# Substitutions in a nanobody against a Fusobacterium head decoration protein

The target was the head decoration protein from Fusobacterium.

Target sequence, possibly one domain of the protein: MSKVIKPDNLIIDTGIGLVKKGVKLAAGTYKRGTAIGFVTDTYKMIGEETFTVDTLEGILAEDITVTNDEIAIIYLTGQFNLSEIIVKSGTQAKDLIPHGRKLGIFLF

Starting nanobody, numbered sequentially along the chain: QVQLVESGGGLVQAGGSLRLSCAASGSDLNFFLMGWYRQAPGKERELVAAIIIRDGKIYYADSVKGRFTISRDNAKNTVYLQMNSLKPEDTAVYYCAADKRPTREAYWGQGTQVTVSS

Backbone model:
Amino acid sequence: MSKVIKPDNLIIDTGIGLVKKGVKLAAGTYKRGTAIGFVTDTYKMIGEETFTVDTLEGILAEDITVTNDEIAIIYLTGQFNLSEIIVKSGTQAKDLIPHGRKLGIFLF
Amino acid sequence: QVQLVESGGGLVQAGGSLRLSCAASGSDLNFFLMGWYRQAPGKERELVAAIIIRDGKIYYADSVKGRFTISRDNAKNTVYLQMNSLKPEDTAVYYCAADKRPTREAYWGQGTQVTVSS
Repeated sequence: MSKVIKPDNLIIDTGIGLVKKGVKLAAGTYKRGTAIGFVTDTYKMIGEETFTVDTLEGILAEDITVTNDEIAIIYLTGQFNLSEIIVKSGTQAKDLIPHGRKLGIFLF
Repeated sequence: QVQLVESGGGLVQAGGSLRLSCAASGSDLNFFLMGWYRQAPGKERELVAAIIIRDGKIYYADSVKGRFTISRDNAKNTVYLQMNSLKPEDTAVYYCAADKRPTREAYWGQGTQVTVSS
């Protein structure tokens, strides 16, 4: 089985190293570029439940469908195109900027 | 350092009510969030209700909306969970939790058993 990797605009400039981490997400279908928060012991999309912009932890590295215990890879650091960042409706991705800057997640 | 102590659990008939309390003590009690989680045997721990401290925003799991109410007293170191219209599926150990930022430190209470008989 072959997979065609389509180019995208999520990552800007590779001058800052990308650091990755595997995390368990709630069941669902997610797109690369989804902003992921961490609250207490759980990772979820920014904008869900208690996952306000100041809980930002990483940016989802790959499209994934989670049905059970699949591990999602998130970028902990890097430079990213803000227009490609996905948050839940009702939340503004631009509000992640000051929080990301403190983590090494730079959104332009 | 930080201790969370739950109380108020017990055995109750379906349709009944219980009120859980969680008192925080120790130093530096400036939490981002305080809330309640529960874990039934053989199941994963799940969020029940939480309050974000800075703005008072409250969240409930869908399974408890309209039946449970989370509140915090004026001292801001104690949270409560009023559980009404209890069902057997609410049977679980209920844990108080608190979360700090930016360190991401989490604190958990010892848990209090809630058992709802049919």

Binding was never measured, and all the structures and outcomes described here were computed by a structure prediction model.

## The CDR loops and their polar partners

Round 1 combined F to L at position 32, in the nanobody's CDR1, with R to E at position 104, in CDR3, and predicted binding was greatly reduced. F32 had rested against target T55, while R104 had formed a salt bridge with target E57 and a hydrogen bond to the backbone of target L56. The variant could not be placed reliably on the target. Repulsion between the new glutamate and target E57 was plausible, but could not be separated from the loss of the aromatic ring.

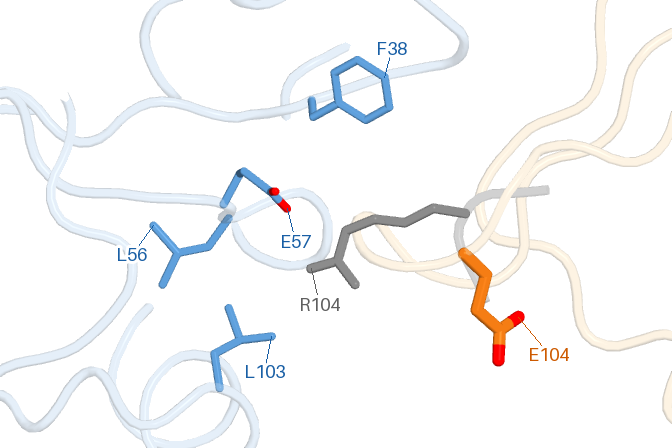
R to E at position 104 near target F38, L56 and E57, with the old side chain gray, the new one orange and target residues blue. Throughout, dashed lines are the polar contacts of just the one model drawn; a bond that most other predictions lack is treated as absent in the text.

Round 2 changed R to S at position 54 in CDR2, along with D to R at position 99 and R to H at position 101 in CDR3. It scored far below the starting design. Binder R54 had paired with target D54, D99 had hydrogen-bonded to the backbone and side chain of target T40, and R101 had bonded to the backbone of target F38. No dependable complex emerged, perhaps because several polar links were disturbed at once.

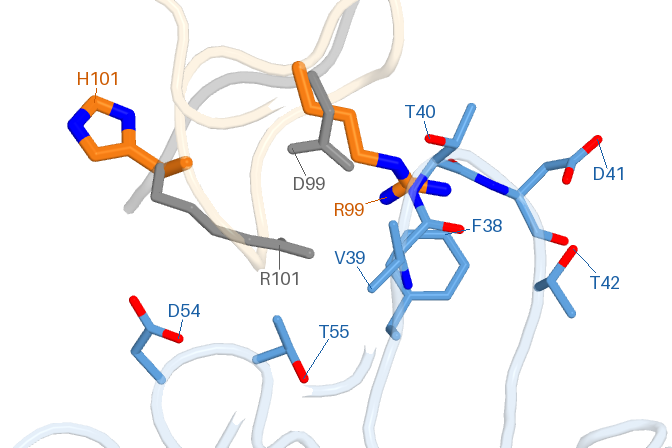
D to R at position 99 and R to H at position 101, laid onto the earlier pose near target F38, T40 and T55.

Round 3 paired F to L at position 32 with Y to L at position 59, in CDR2, and predicted binding was weaker. Y59 had lain against target E49 and T50 and hydrogen-bonded to the E49 backbone. Leucine kept both sites hydrophobic but removed their rings. The variant's placement was uncertain, and neither substitution could be blamed alone.

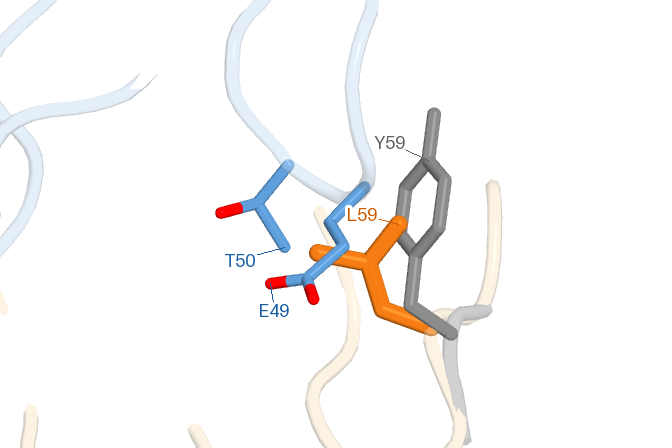
Y to L at position 59, laid onto the earlier pose beside target E49 and T50.

Round 4 changed only F to N at position 32, which was predicted to be damaging. Unlike phenylalanine against target T55, the smaller, polar asparagine found no lasting partner, suggesting that nonpolar bulk was useful here. The starting design remained the current lead.

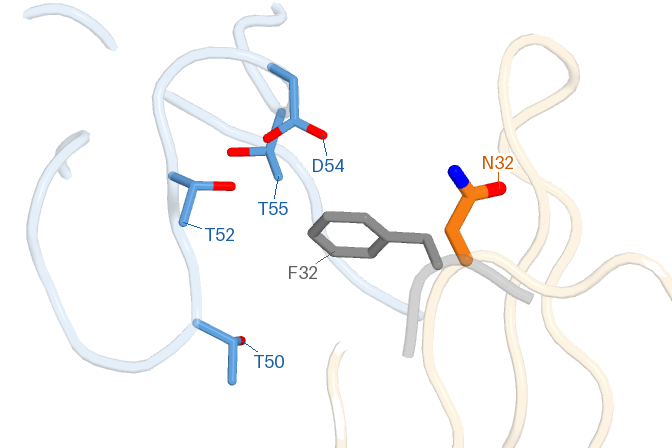
F to N at position 32, with target T50, T52, D54 and T55.

## CDR3 beside target F38

In round 5, R to H at position 104 improved predicted binding. The arginine's links to target L56 and E57 gave way to glancing contacts with target F38, D54 and T55. Elsewhere, binder F32 gained packing against target V39, and framework W108 gained a hydrogen bond to target D41. Binder R54 lost its salt bridge and R101 its backbone hydrogen bond. The shorter side chain may have let the interface settle differently, and the variant became the current lead.

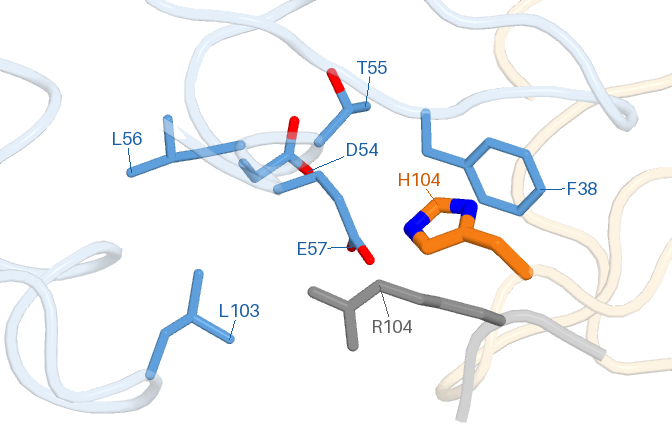
R to H at position 104, with target F38, D54, T55, L56 and E57.

In round 6, H to N at position 104 scored below the current lead. Asparagine made firmer contact with target F38 and hydrogen-bonded to target E57, and the polar links of binder R54 and R101 returned. However, the gains at binder F32 and W108 disappeared, as did the packing of framework L47 against target E49. Those contacts may have mattered more than the ones recovered.

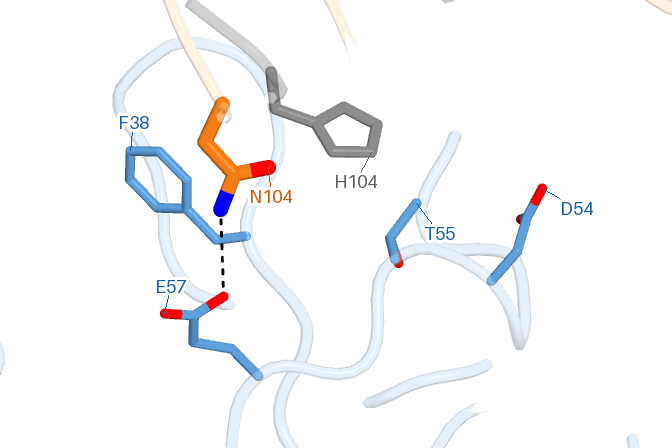
H to N at position 104, with target F38, D54, T55 and E57.

## Side chains around target T50 and D54

Round 7 brought F to Y at position 32 and A to Y at position 106, in CDR3, and was predicted to diminish binding. Y32 kept the contact with target T55 and traded packing against target V39 for hydrogen bonds to target T52 and the T50 backbone. Where A106 had touched target T40, tyrosine also reached target F38 and D41, while binder W108 lost its bond to D41. Polar groups must shed water to enter an interface, and the new bonds may not have repaid that cost.

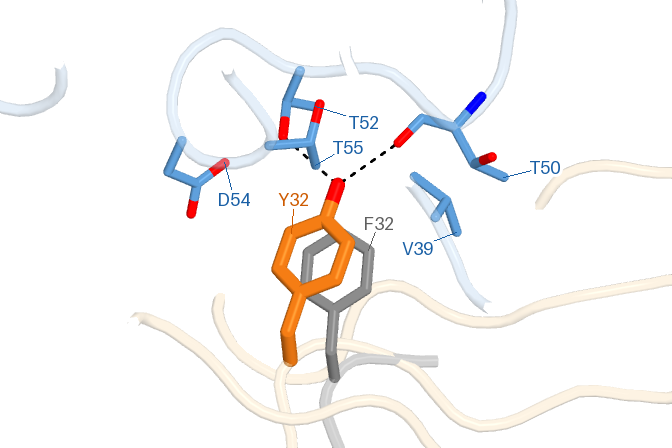
F to Y at position 32, with target V39, T50, T52 and T55.

Round 8 brought Y to V at position 59 and R to Y at position 101, and was predicted to boost binding. Valine preserved the packing against target E49 and T50 without the tyrosine's hydrogen bond. R101 had by then formed a salt bridge with target D54, which Y101 only grazed. Binder R54 regained its pairing with that aspartate, possibly compensating, and A106 reached target D41. Both substitutions were carried forward, their separate contributions unknown.

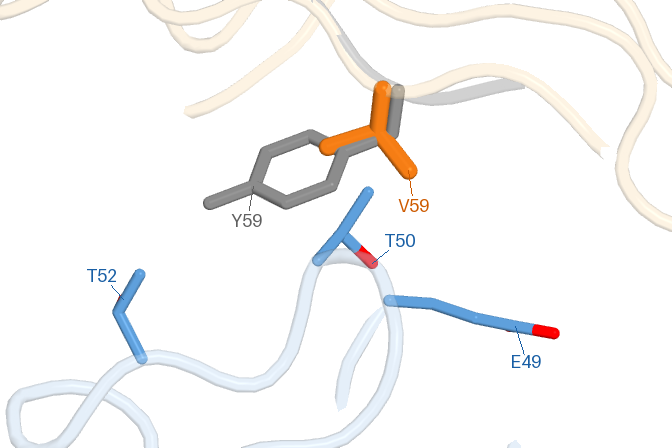
Y to V at position 59, with target E49, T50 and T52.

Round 9 changed H to R at position 104, and predicted binding was essentially unchanged. Histidine had been resting on target F38, whereas arginine only brushed target F38, D54 and T55, and binder A106 lost touch with target D41. The advantage of histidine in round 5 therefore seemed to depend on the surrounding residues. The current lead kept H104.

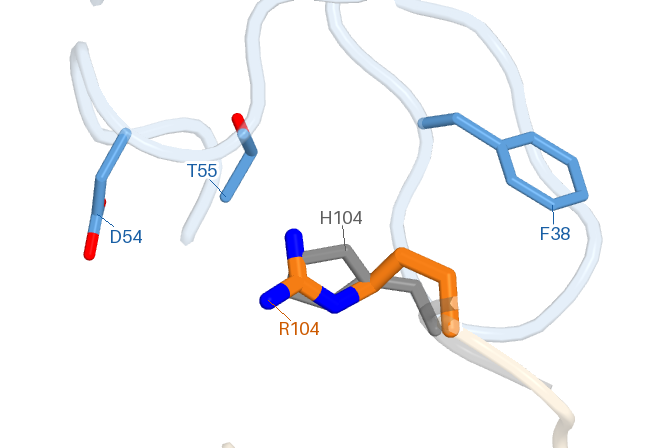
H to R at position 104, with target F38, D54 and T55.

In round 10, I to T at position 52, in CDR2, reduced predicted binding. Isoleucine had lightly touched target T50 and T52. Threonine held no consistent contact, and the salt bridge from binder R54 was lost. Even a marginal hydrophobic contact may have helped to seat this loop.

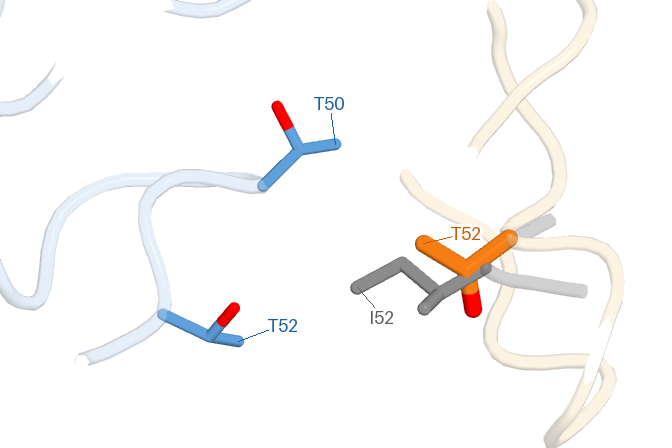
I to T at binder position 52, with target T50 and T52.

## The patches at target T40 and T50

Round 11 joined I to L at position 52 with D to F at position 99 and scored far below the current lead. The model found no convincing arrangement for the complex. Leucine was a conservative replacement near target T50, whereas a phenylalanine side chain could not reproduce the aspartate's hydrogen bond to the target T40 backbone. That made position 99 the likelier cause, although it was not tested alone.

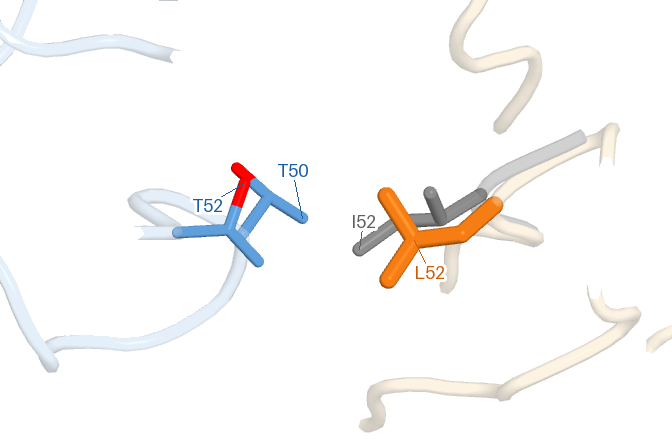
I to L at binder position 52, laid onto the earlier pose beside target T50 and T52.

Round 12 combined R to N at position 54, H to W at position 104 and A to N at position 106, and predicted binding was much weaker. The old residues had contacted target D54, target F38, and target T40 and D41, respectively. Lost charge or added bulk in CDR3 could have been responsible, but without a reliable placement the contacts could not settle the question.

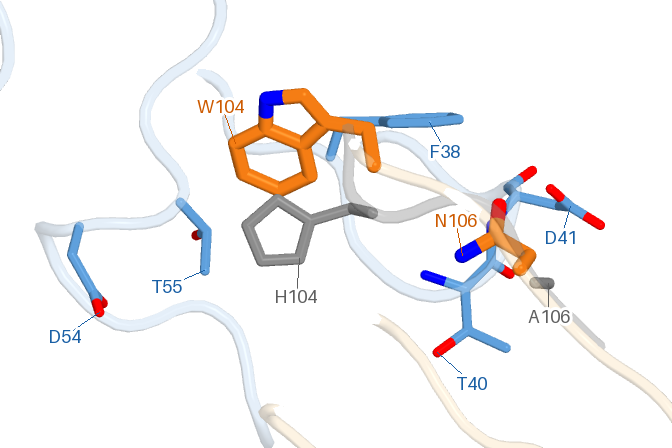
H to W at position 104 and A to N at position 106, laid onto the earlier pose near target F38, T40 and D41.

Round 13 altered CDR1 with F to Y at position 32 and L to I at position 33, a pair predicted to be severely damaging. F32 had covered target V39 and T55, and L33 had leaned on target T50. The variant had no trustworthy binding geometry. Since it only added a hydroxyl and moved a branch point, the result suggested a closely fitted patch.

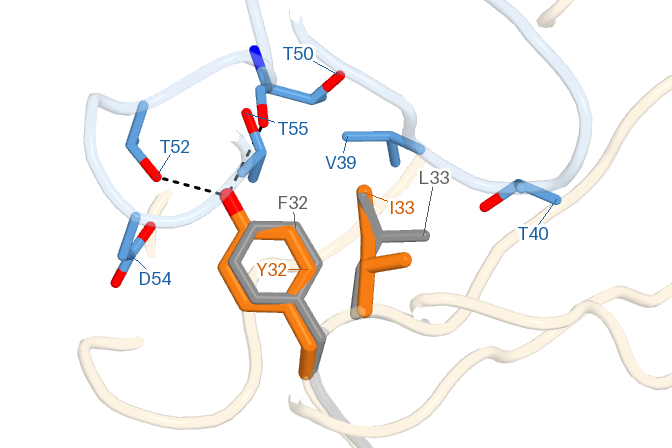
F to Y at position 32 and L to I at position 33, with target V39, T50 and T55.

Round 14 introduced L to Y at position 33, V to Y at position 59 and E to W at position 105, in CDR3. Predicted binding was sharply reduced, and the new contacts could not be assigned. L33 and V59 had both met target T50, while E105 had no regular partner. Tyrosine at position 59 had been accommodated earlier, so crowding at position 33 or a reshaped CDR3 seemed more likely to explain so large a loss.

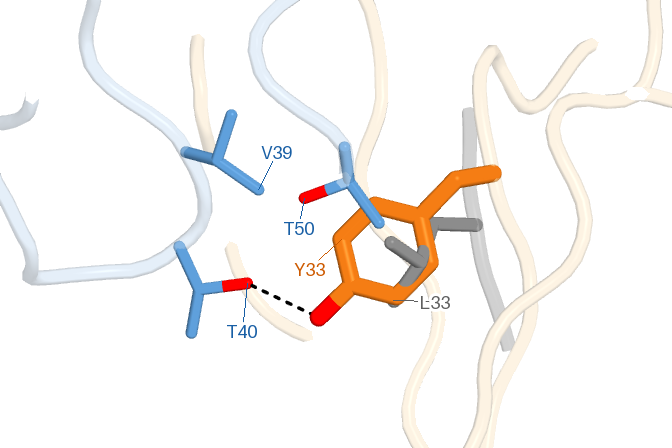
L to Y at position 33, with target V39, T40 and T50.

In round 15, D to N at position 99 and A to R at position 106 scored far below the current lead. D99 had bonded to the target T40 backbone, and A106 had fitted against target T40 and D41. The variant's position on the target was unresolved. Neutralizing the aspartate may have weakened its hydrogen bond, and arginine may have been too long despite the acidic target D41 nearby.

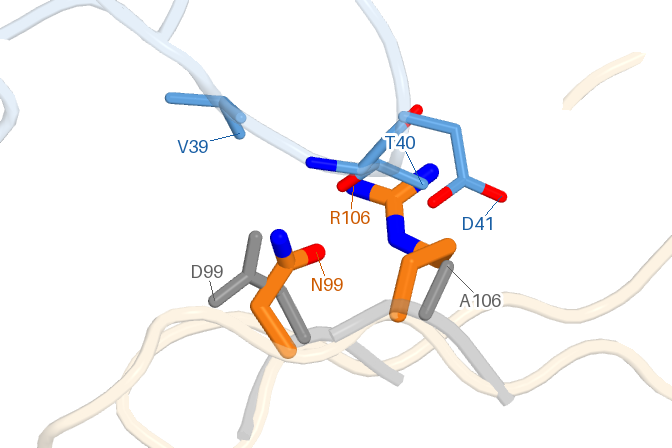
D to N at position 99 and A to R at position 106, laid onto the earlier pose near target V39, T40 and D41.

In round 16, I to L at position 52, A to V at position 98 and A to G at position 106 scored above the current lead. L52 packed against target T50, which isoleucine had only skimmed, and G106 exchanged alanine's packing for a backbone hydrogen bond to target D41. Position 98, in CDR3, had no persistent target contact before or after. Binder D99 gained packing against target T40, while R54 lost its salt bridge. Glycine may have allowed a closer approach, but no substitution was isolated, and all three were carried forward.

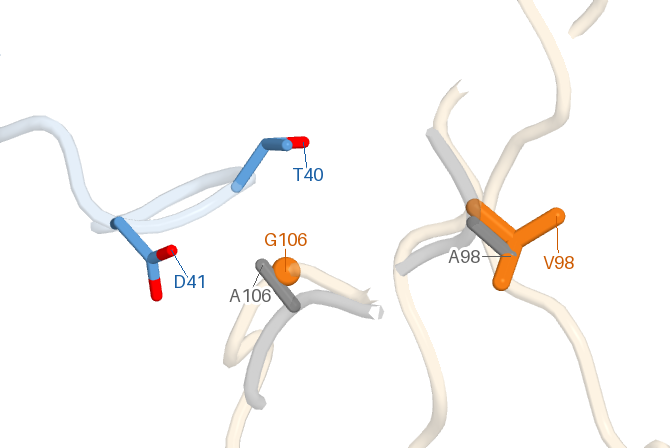
A to G at position 106 and A to V at position 98, with target T40 and D41.

In round 17, Y to A at position 101 was predicted to be tolerated, scoring about level with the current lead. The faint contact with target D54 vanished, and binder H104 gained packing against target V39. The ring apparently contributed little, although the current lead retained Y101.

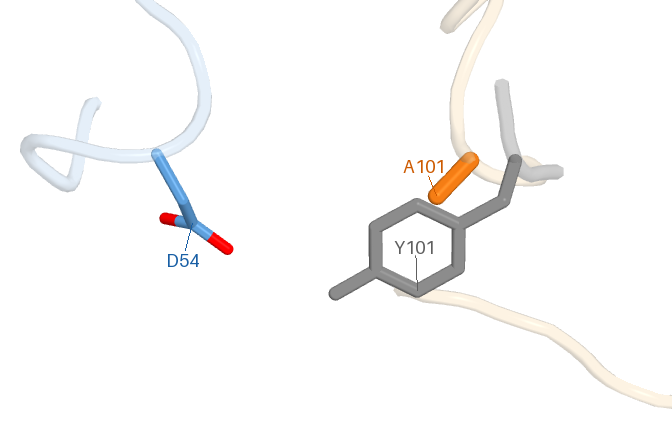
Y to A at position 101, with target D54.

## The whole interface

The best design came from round 16 and scored far above the start, with moderate confidence in its predicted interface. It carried L52, V59, V98, Y101, H104 and G106.

Final nanobody: QVQLVESGGGLVQAGGSLRLSCAASGSDLNFFLMGWYRQAPGKERELVAAILIRDGKIVYADSVKGRFTISRDNAKNTVYLQMNSLKPEDTAVYYCAVDKYPTHEGYWGQGTQVTVSS

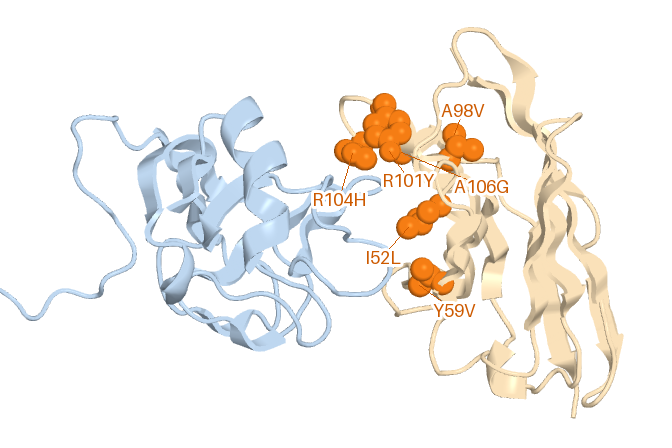
The final complex, with the target pale blue, the binder pale orange and side chains that differ from the start as orange spheres.

The predictions favored a binder with nonpolar side chains against the target's threonine-rich surface: F32 against target V39 and T55, and aliphatic residues at binder positions 33, 52 and 59 around target T50. At target T40 and D41, they favored close hydrogen bonding through binder D99 and the backbones of H104 and G106, with the histidine also resting on target F38. The framework, which was never varied, added Y37 and W108 at target T40, L47 at target E49, and a salt bridge from E44 to target K24.

Binder position 101 needed no large side chain, and salt bridges to target D54 and E57 appeared dispensable. The predictions argued against polar replacements at binder positions 32 and 52. On the less direct evidence of combined substitutions, they also argued against replacing L33 or D99, or adding bulk at position 106.